Target, translation initiation factor IF-2 from Caerostris: MSVSNIFKKRDLKTVAEELGLSIPASVTILELKDLIINSTVCKDDAEFVKEILATAVEERKQREELEKDEREKKFELEKKRLDNELELARIRAREIPSDLTETSNS

Starting nanobody, numbered sequentially along the chain: QVQLVESGGGSVQAGGSLRLSCAASGSISSIKIYGWFRQAPGKEREGVAALSTDDGSTYYANSVKGRFTVSLDNAKNTVYLQMNSLKPEDTALYYCAAQRYEIRGLLTERMYKYWGQGTQVTVSA

In silico complex, binder last:
Amino acid sequence: MSVSNIFKKRDLKTVAEELGLSIPASVTILELKDLIINSTVCKDDAEFVKEILATAVEERKQREELEKDEREKKFELEKKRLDNELELARIRAREIPSDLTETSNS
Amino acid sequence: QVQLVESGGGSVQAGGSLRLSCAASGSISSIKIYGWFRQAPGKEREGVAALSTDDGSTYYANSVKGRFTVSLDNAKNTVYLQMNSLKPEDTALYYCAAQRYEIRGLLTERMYKYWGQGTQVTVSA
Repeated sequence: MSVSNIFKKRDLKTVAEELGLSIPASVTILELKDLIINSTVCKDDAEFVKEILATAVEERKQREELEKDEREKKFELEKKRLDNELELARIRAREIPSDLTETSNS
Repeated sequence: QVQLVESGGGSVQAGGSLRLSCAASGSISSIKIYGWFRQAPGKEREGVAALSTDDGSTYYANSVKGRFTVSLDNAKNTVYLQMNSLKPEDTALYYCAAQRYEIRGLLTERMYKYWGQGTQVTVSA
């Protein structure tokens, strides 16, 4: 496997867990790659393991894009909520009796 | 290599039952896991059930637990999916899948190397 890759540490962890490999608590990307390369599945069918890794990366990218879209929707909804609250506050300020609104002319 | 052929699909009314079959041939003595997957129109393919050939243990998606049963007939090299209490939501193209290695992602489609072409199940209201 090449180190010049698009794989994140979490991609490698996910695949290693799915292959049933024991993962140390403190592990580097290189150690994870070595763990996968030395697995029975990879020794017997390296091309299949490459496909599993590629698919895991693609699924992560798709999930990240969906999460980005969800964050953008939540941001726009919260912005609309705050704009509505501000507009309601402006409406309530206009309803203050006129004798109270004229006290600050200095 | 491994070839998988599904059969037993069809149309049934809600509340009905169907049994799907998956005939395995080729280098099948090495198979460790069989899985059933389904794909409804416009949706991603999802895992439904899996069976380990070593100990016969089974796994099910929450949406089908108690209604579906996966089993293996070693004499016929055939995996079955018994589907009871069918709902319109179960309408999908059902696929049999197999893997020759022990894996933990039993309902994760990328972990399966061998696939059938699918059999259609249609459940009408």

All structures and binding effects here are computational predictions, with no experimental measurements behind them.

## Variant 1: positions 101, 110 and 112

With Y to L at position 101, R to F at 110 and Y to F at 112, the nanobody is predicted to underperform the parent sequence, our best design so far. In the parent's CDR3 loop, Y101 lies against target T40, V41 and D44 and hydrogen bonds to D44. Binder R110 forms salt bridges with target E18 and E59, while Y112 only grazes target F48. The mutations remove those polar groups, but the variant cannot be placed reliably and no single change can be blamed.

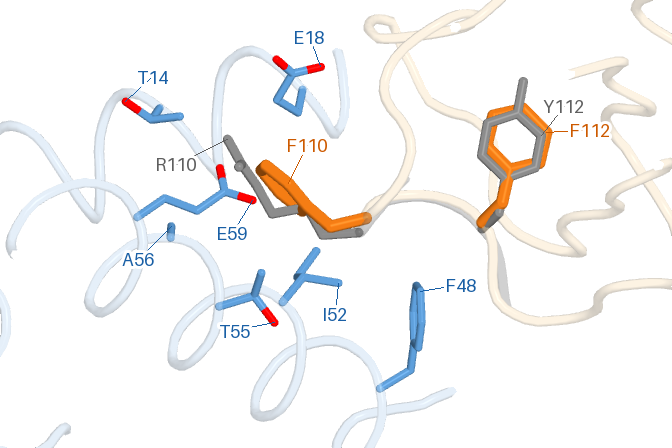
R to F at 110 and Y to F at 112 near target E18, F48 and E59, with old side chains gray, new ones orange and target residues blue. In every panel, a dashed line is a polar contact in that particular model; the discussion ignores those that don't recur across predictions.

## Variant 2: position 111

Changing M to N at position 111 gives a weaker predicted binder than the parent sequence. Binder M111 rests against target E18, L19 and I52. The variant has no dependable pose, but a short, polar asparagine plausibly suits this largely greasy patch less well than a long, flexible methionine.

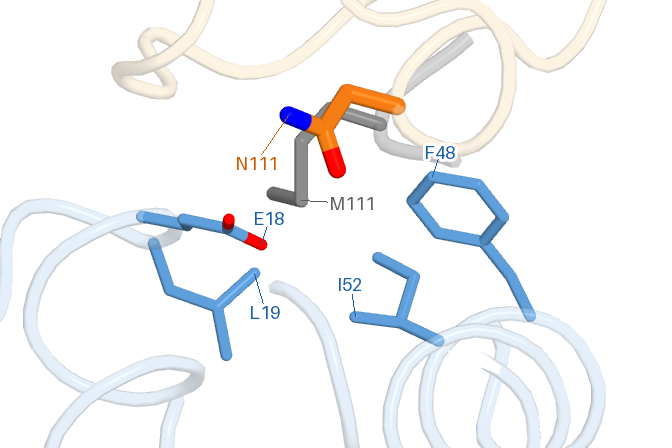
M to N at 111, with target E18, L19, F48 and I52.

## Variant 3: position 101

If we introduce Y to H at position 101, we see much tighter predicted binding. Like tyrosine, histidine lies against target T40, V41 and D44 and hydrogen bonds to D44. The new contact is next door, where binder R100 gains a salt bridge with D44. Perhaps the smaller ring lets both residues reach that carboxylate. This variant becomes the parent sequence.

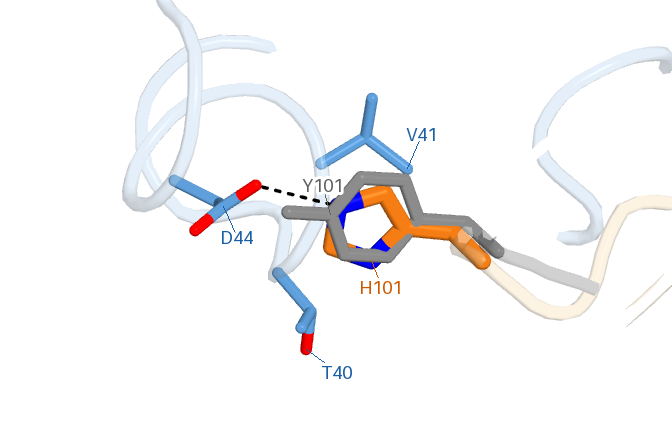
Y to H at 101, with target T40, V41 and D44.

## Variant 4: positions 100, 105 and 110

For R to Q at position 100, G to L at 105 and R to Q at 110, predicted affinity comes out far behind the parent sequence. Glutamine lacks the charge that binder R100 offers target D44 and that R110 offers target E18 and E59. Binder G105 makes a backbone hydrogen bond with E18, which a bulky leucine might disturb. With no trustworthy pose, these possibilities cannot be separated.

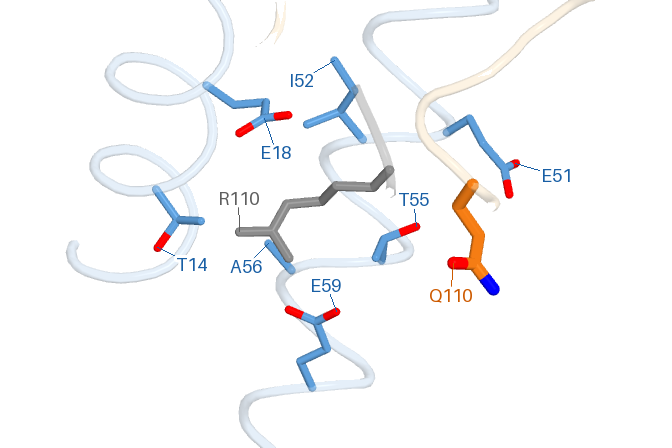
R to Q at 110, with target E18, I52, T55, A56 and E59.

## Variant 5: position 112

Changing Y to K at position 112 sends predicted binding sharply downward. Binder Y112 only brushes target F48, and the variant cannot be placed with confidence, so contacts do not explain the loss. The aromatic ring may help support the loop's own shape.

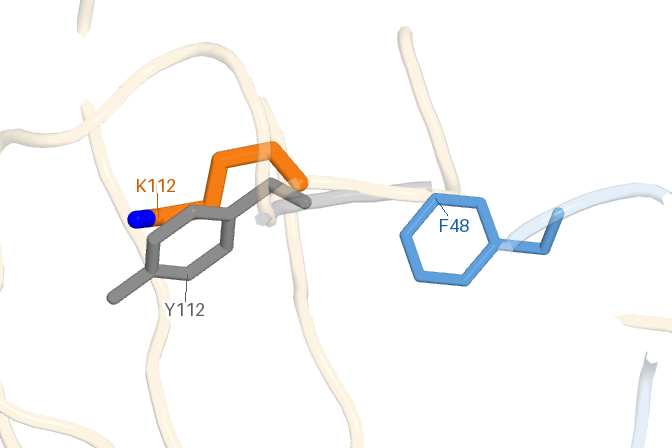
Y to K at 112, with target F48.

## Variant 6: positions 101, 104 and 113

The variant with H to R at position 101, R to N at 104 and K to Y at 113 is predicted to bind far less strongly than the parent sequence, and has no reliable pose. It replaces the ring beside target D44, a residue whose backbone bonds to target E18, and the lysine that pairs with target D45 while leaning on F48. Tyrosine cannot form that salt bridge, though any of the mutations could be responsible.

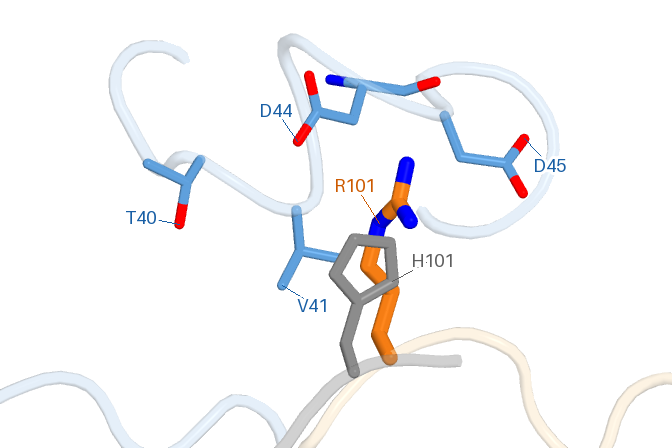
H to R at 101, with target T40, V41, D44 and D45.

## Variant 7: position 110

With R to N at position 110, the nanobody is predicted to underperform the parent sequence badly. Besides pairing with target E18 and E59, binder R110 lies along target I52, T55 and A56. Asparagine offers neither the charge nor the reach, but without a credible pose we cannot tell whether either loss is the cause.

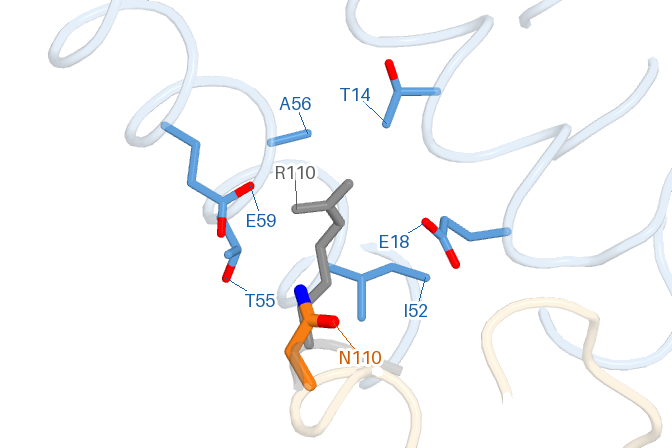
R to N at 110, with target E18, I52, T55, A56 and E59.

## Variant 8: positions 101, 103 and 108

Combining H to Y at position 101, I to G at 103 and T to S at 108 gives a far weaker predicted binder, with no dependable pose. Restoring tyrosine undoes the helpful mutation of variant 3, so it probably contributes. Binder I103 only skims target E18 and L19, and T108 only skims E18, but trimming them could also loosen the loop.

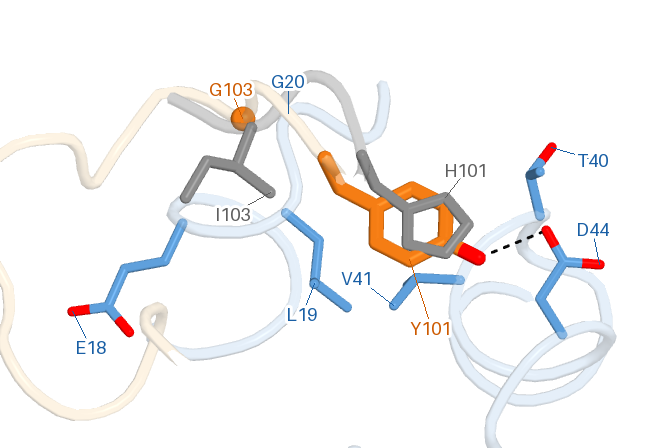
H to Y at 101 and I to G at 103, with target E18, L19, T40, V41 and D44.

## Variant 9: position 110

If we introduce R to S at position 110, predicted binding holds about steady. Serine touches only target T55, giving up the salt bridges with E18 and E59, and binder M111 loses contact with target L19. However, binder T108 now settles against E18 and hydrogen bonds to it, which may compensate. The arginine is thus replaceable, and lost charge alone cannot explain variant 7. The parent sequence stays unchanged.

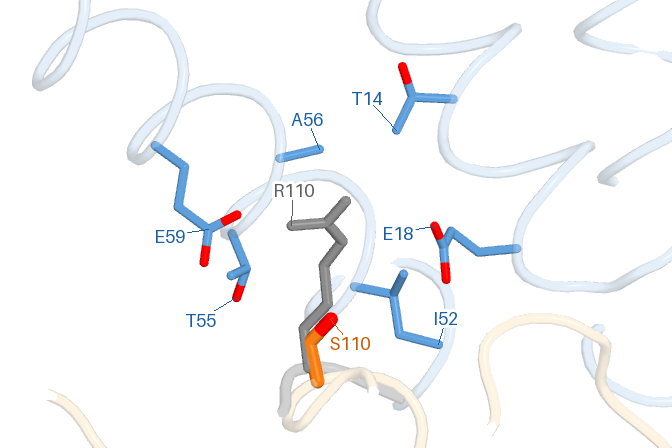
R to S at 110, with target E18, T55 and E59.

## Variant 10: position 111

For M to I at position 111, predicted affinity comes out far behind the parent sequence. Where methionine fits against target E18, L19 and I52, isoleucine only grazes E18 and F48. Binder I103 gains contact with target E18, L19 and V41, but G105 loses its backbone bond to E18. Together with variant 2, this suggests that the site needs a long, unbranched shape as well as hydrophobicity.

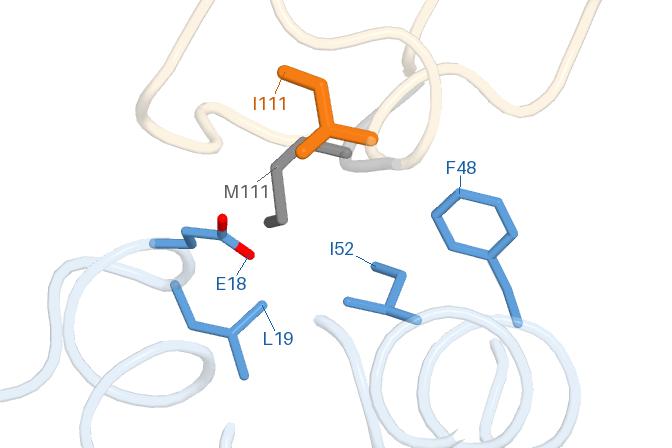
M to I at 111, with target E18, L19, F48 and I52.

## Variant 11: position 113

Changing K to R at position 113 moves predicted binding steeply downward. Arginine keeps both the salt bridge with target D45 and the contact with F48. The losses lie elsewhere: binder R100 no longer pairs with target D44, and H101 leaves target T40. The larger charged group may shift the loop, so even a conservative mutation calls for checking its neighbors.

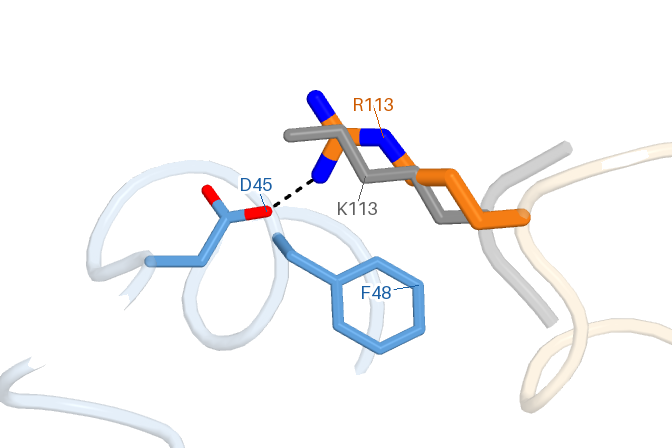
K to R at 113, with target D45 and F48.

## Variant 12: positions 100, 108 and 110

The variant with R to K at position 100, T to I at 108 and R to Q at 110 is predicted to bind much less strongly than the parent sequence. Lysine has less reach toward target D44, isoleucine has no hydroxyl to offer target E18, and glutamine cannot form salt bridges with E18 and E59. No convincing pose emerges to show which matters.

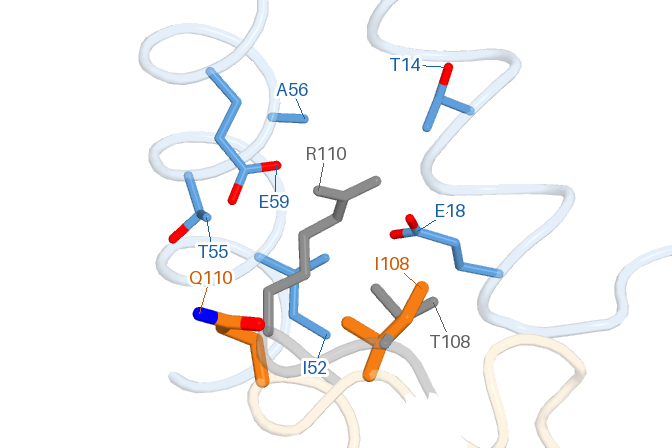
R to Q at 110 and T to I at 108, with target E18, T55 and E59.

## Variant 13: position 110

With R to K at position 110, the nanobody is predicted to underperform the parent sequence by a wide margin and cannot be placed reliably. Lysine could in principle pair with target E18 or E59 as arginine does, yet it fails where neutral serine is tolerated. Positive charge is evidently not enough, and the contacts leave the difference unexplained.

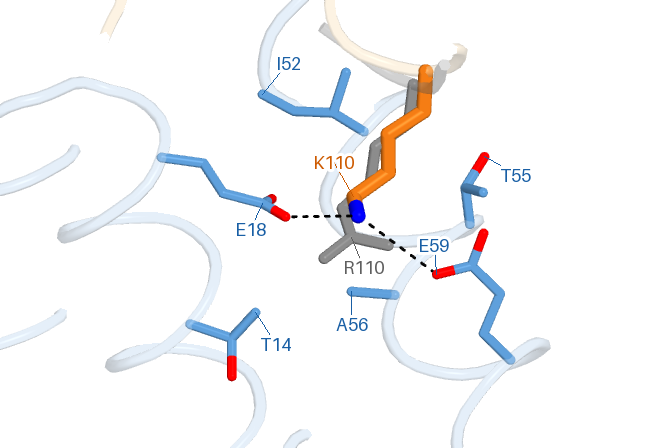
R to K at 110, with target E18, I52, T55, A56 and E59.

## Variant 14: position 103

Changing I to W at position 103 gives a far weaker predicted binder. Binder I103 makes only glancing contact with target E18 and L19, but that need not mean there is spare room. The large indole may crowd the nearby backbone hydrogen bonds, although no firm pose is available to confirm this.

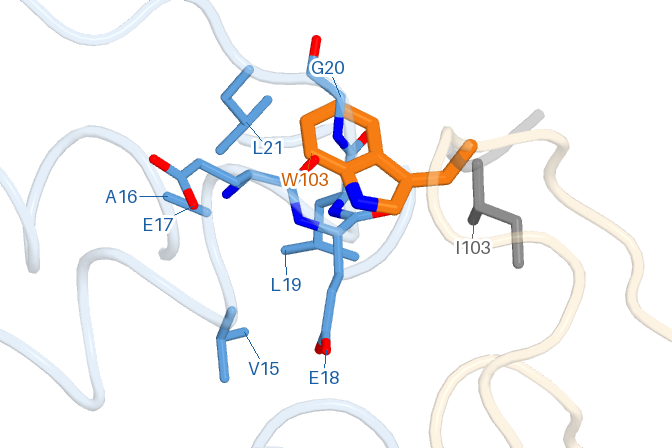
I to W at 103, overlaid on the parent's pose near target E18, L19 and G20.

## Variant 15: position 103

If we introduce I to V at position 103, we see much looser predicted binding. Valine rests on target L19, while binder Q99 gains contact with target F48 and R104 with E18. However, binder R100 loses its salt bridge with target D44, and H101 loses both its hydrogen bond to D44 and its contact with T40. Since larger and smaller residues both fare poorly, isoleucine may act as a spacer that positions the loop.

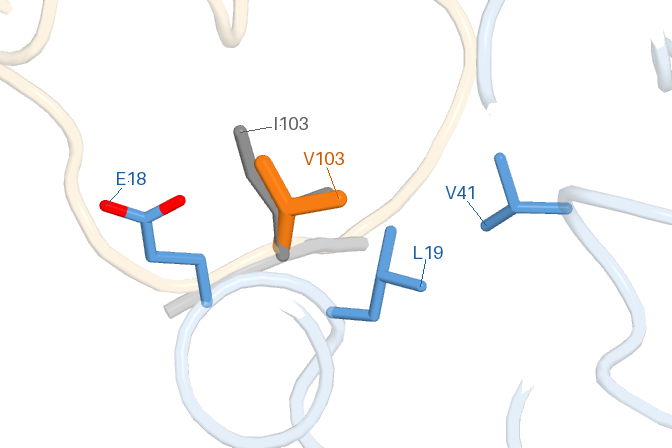
I to V at 103, with target E18, L19 and V41.

## Variant 16: positions 101, 112 and 113

For H to N at position 101, Y to I at 112 and K to H at 113, predicted affinity comes out far behind the parent sequence. The binder gives up the ring against target T40, V41 and D44, the aromatic near F48, and a dependable positive charge for D45. Its pose is uncertain, and the effects cannot be separated.

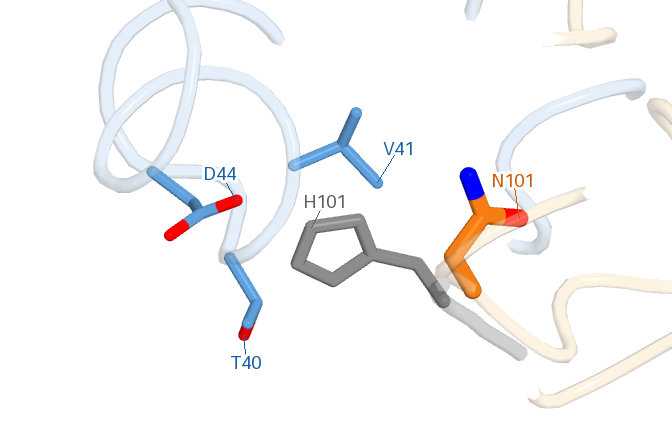
H to N at 101, overlaid on the parent's pose near target T40, V41 and D44.

## Variant 17: positions 102, 109 and 110

Combining E to D at position 102, E to P at 109 and R to Y at 110 moves predicted binding upward. Tyrosine gives up arginine's salt bridges but lies across target E18, I52, T55, A56 and E59, a broad helical surface that plausibly suits a flat ring. Binder T108 gains contact and a hydrogen bond with E18, as in variant 9. Position 102 still only brushes target L19, and 109 still makes no lasting contact, though proline may stiffen the loop. No mutation can be credited alone, and all are carried forward.

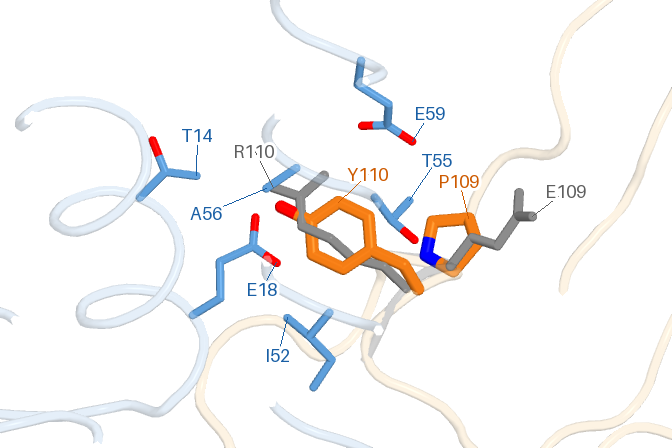
R to Y at 110 and E to P at 109, with target E18, I52, T55, A56 and E59.

## What this target wants from a binder

Variant 17 is the best design overall, carrying H101, D102, P109 and Y110. It is predicted to bind far better than the starting nanobody, with moderate confidence in the modelled interface.

Final sequence: QVQLVESGGGSVQAGGSLRLSCAASGSISSIKIYGWFRQAPGKEREGVAALSTDDGSTYYANSVKGRFTVSLDNAKNTVYLQMNSLKPEDTALYYCAAQRHDIRGLLTPYMYKYWGQGTQVTVSA

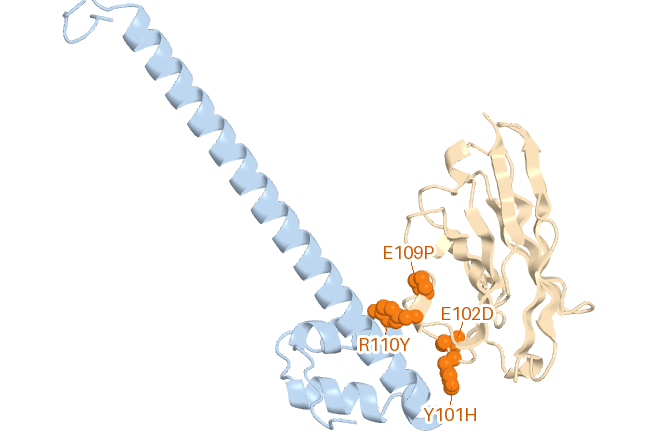
The final complex, with the target pale blue, the binder pale orange and side chains that differ from the start as orange spheres.

The predictions favor a CDR3 that meets the target's acidic residues with precisely placed partners. Binder R100 and the compact, hydrogen-bonding ring of H101 engage target D44, while K113 pairs with D45 and leans on F48. Target E18 takes backbone hydrogen bonds from binder R104 and G105, along with a hydrogen bond from the small, polar T108.

For packing, they favor flexible methionine at binder position 111 against target L19 and I52. Position 110 needs no charge: serine is tolerated, and tyrosine, alongside D102 and P109, covers the target helix from I52 to E59 in the best design. Binder I103 and Y112 appear worth keeping despite their light contacts.

The predictions argue against asparagine or lysine at 110, polar or branched replacements at 111, resizing 103, lysine at 112 and arginine at 113. They also disfavor changes that pull binder R100 and H101 away from target D44, even when new contacts appear elsewhere.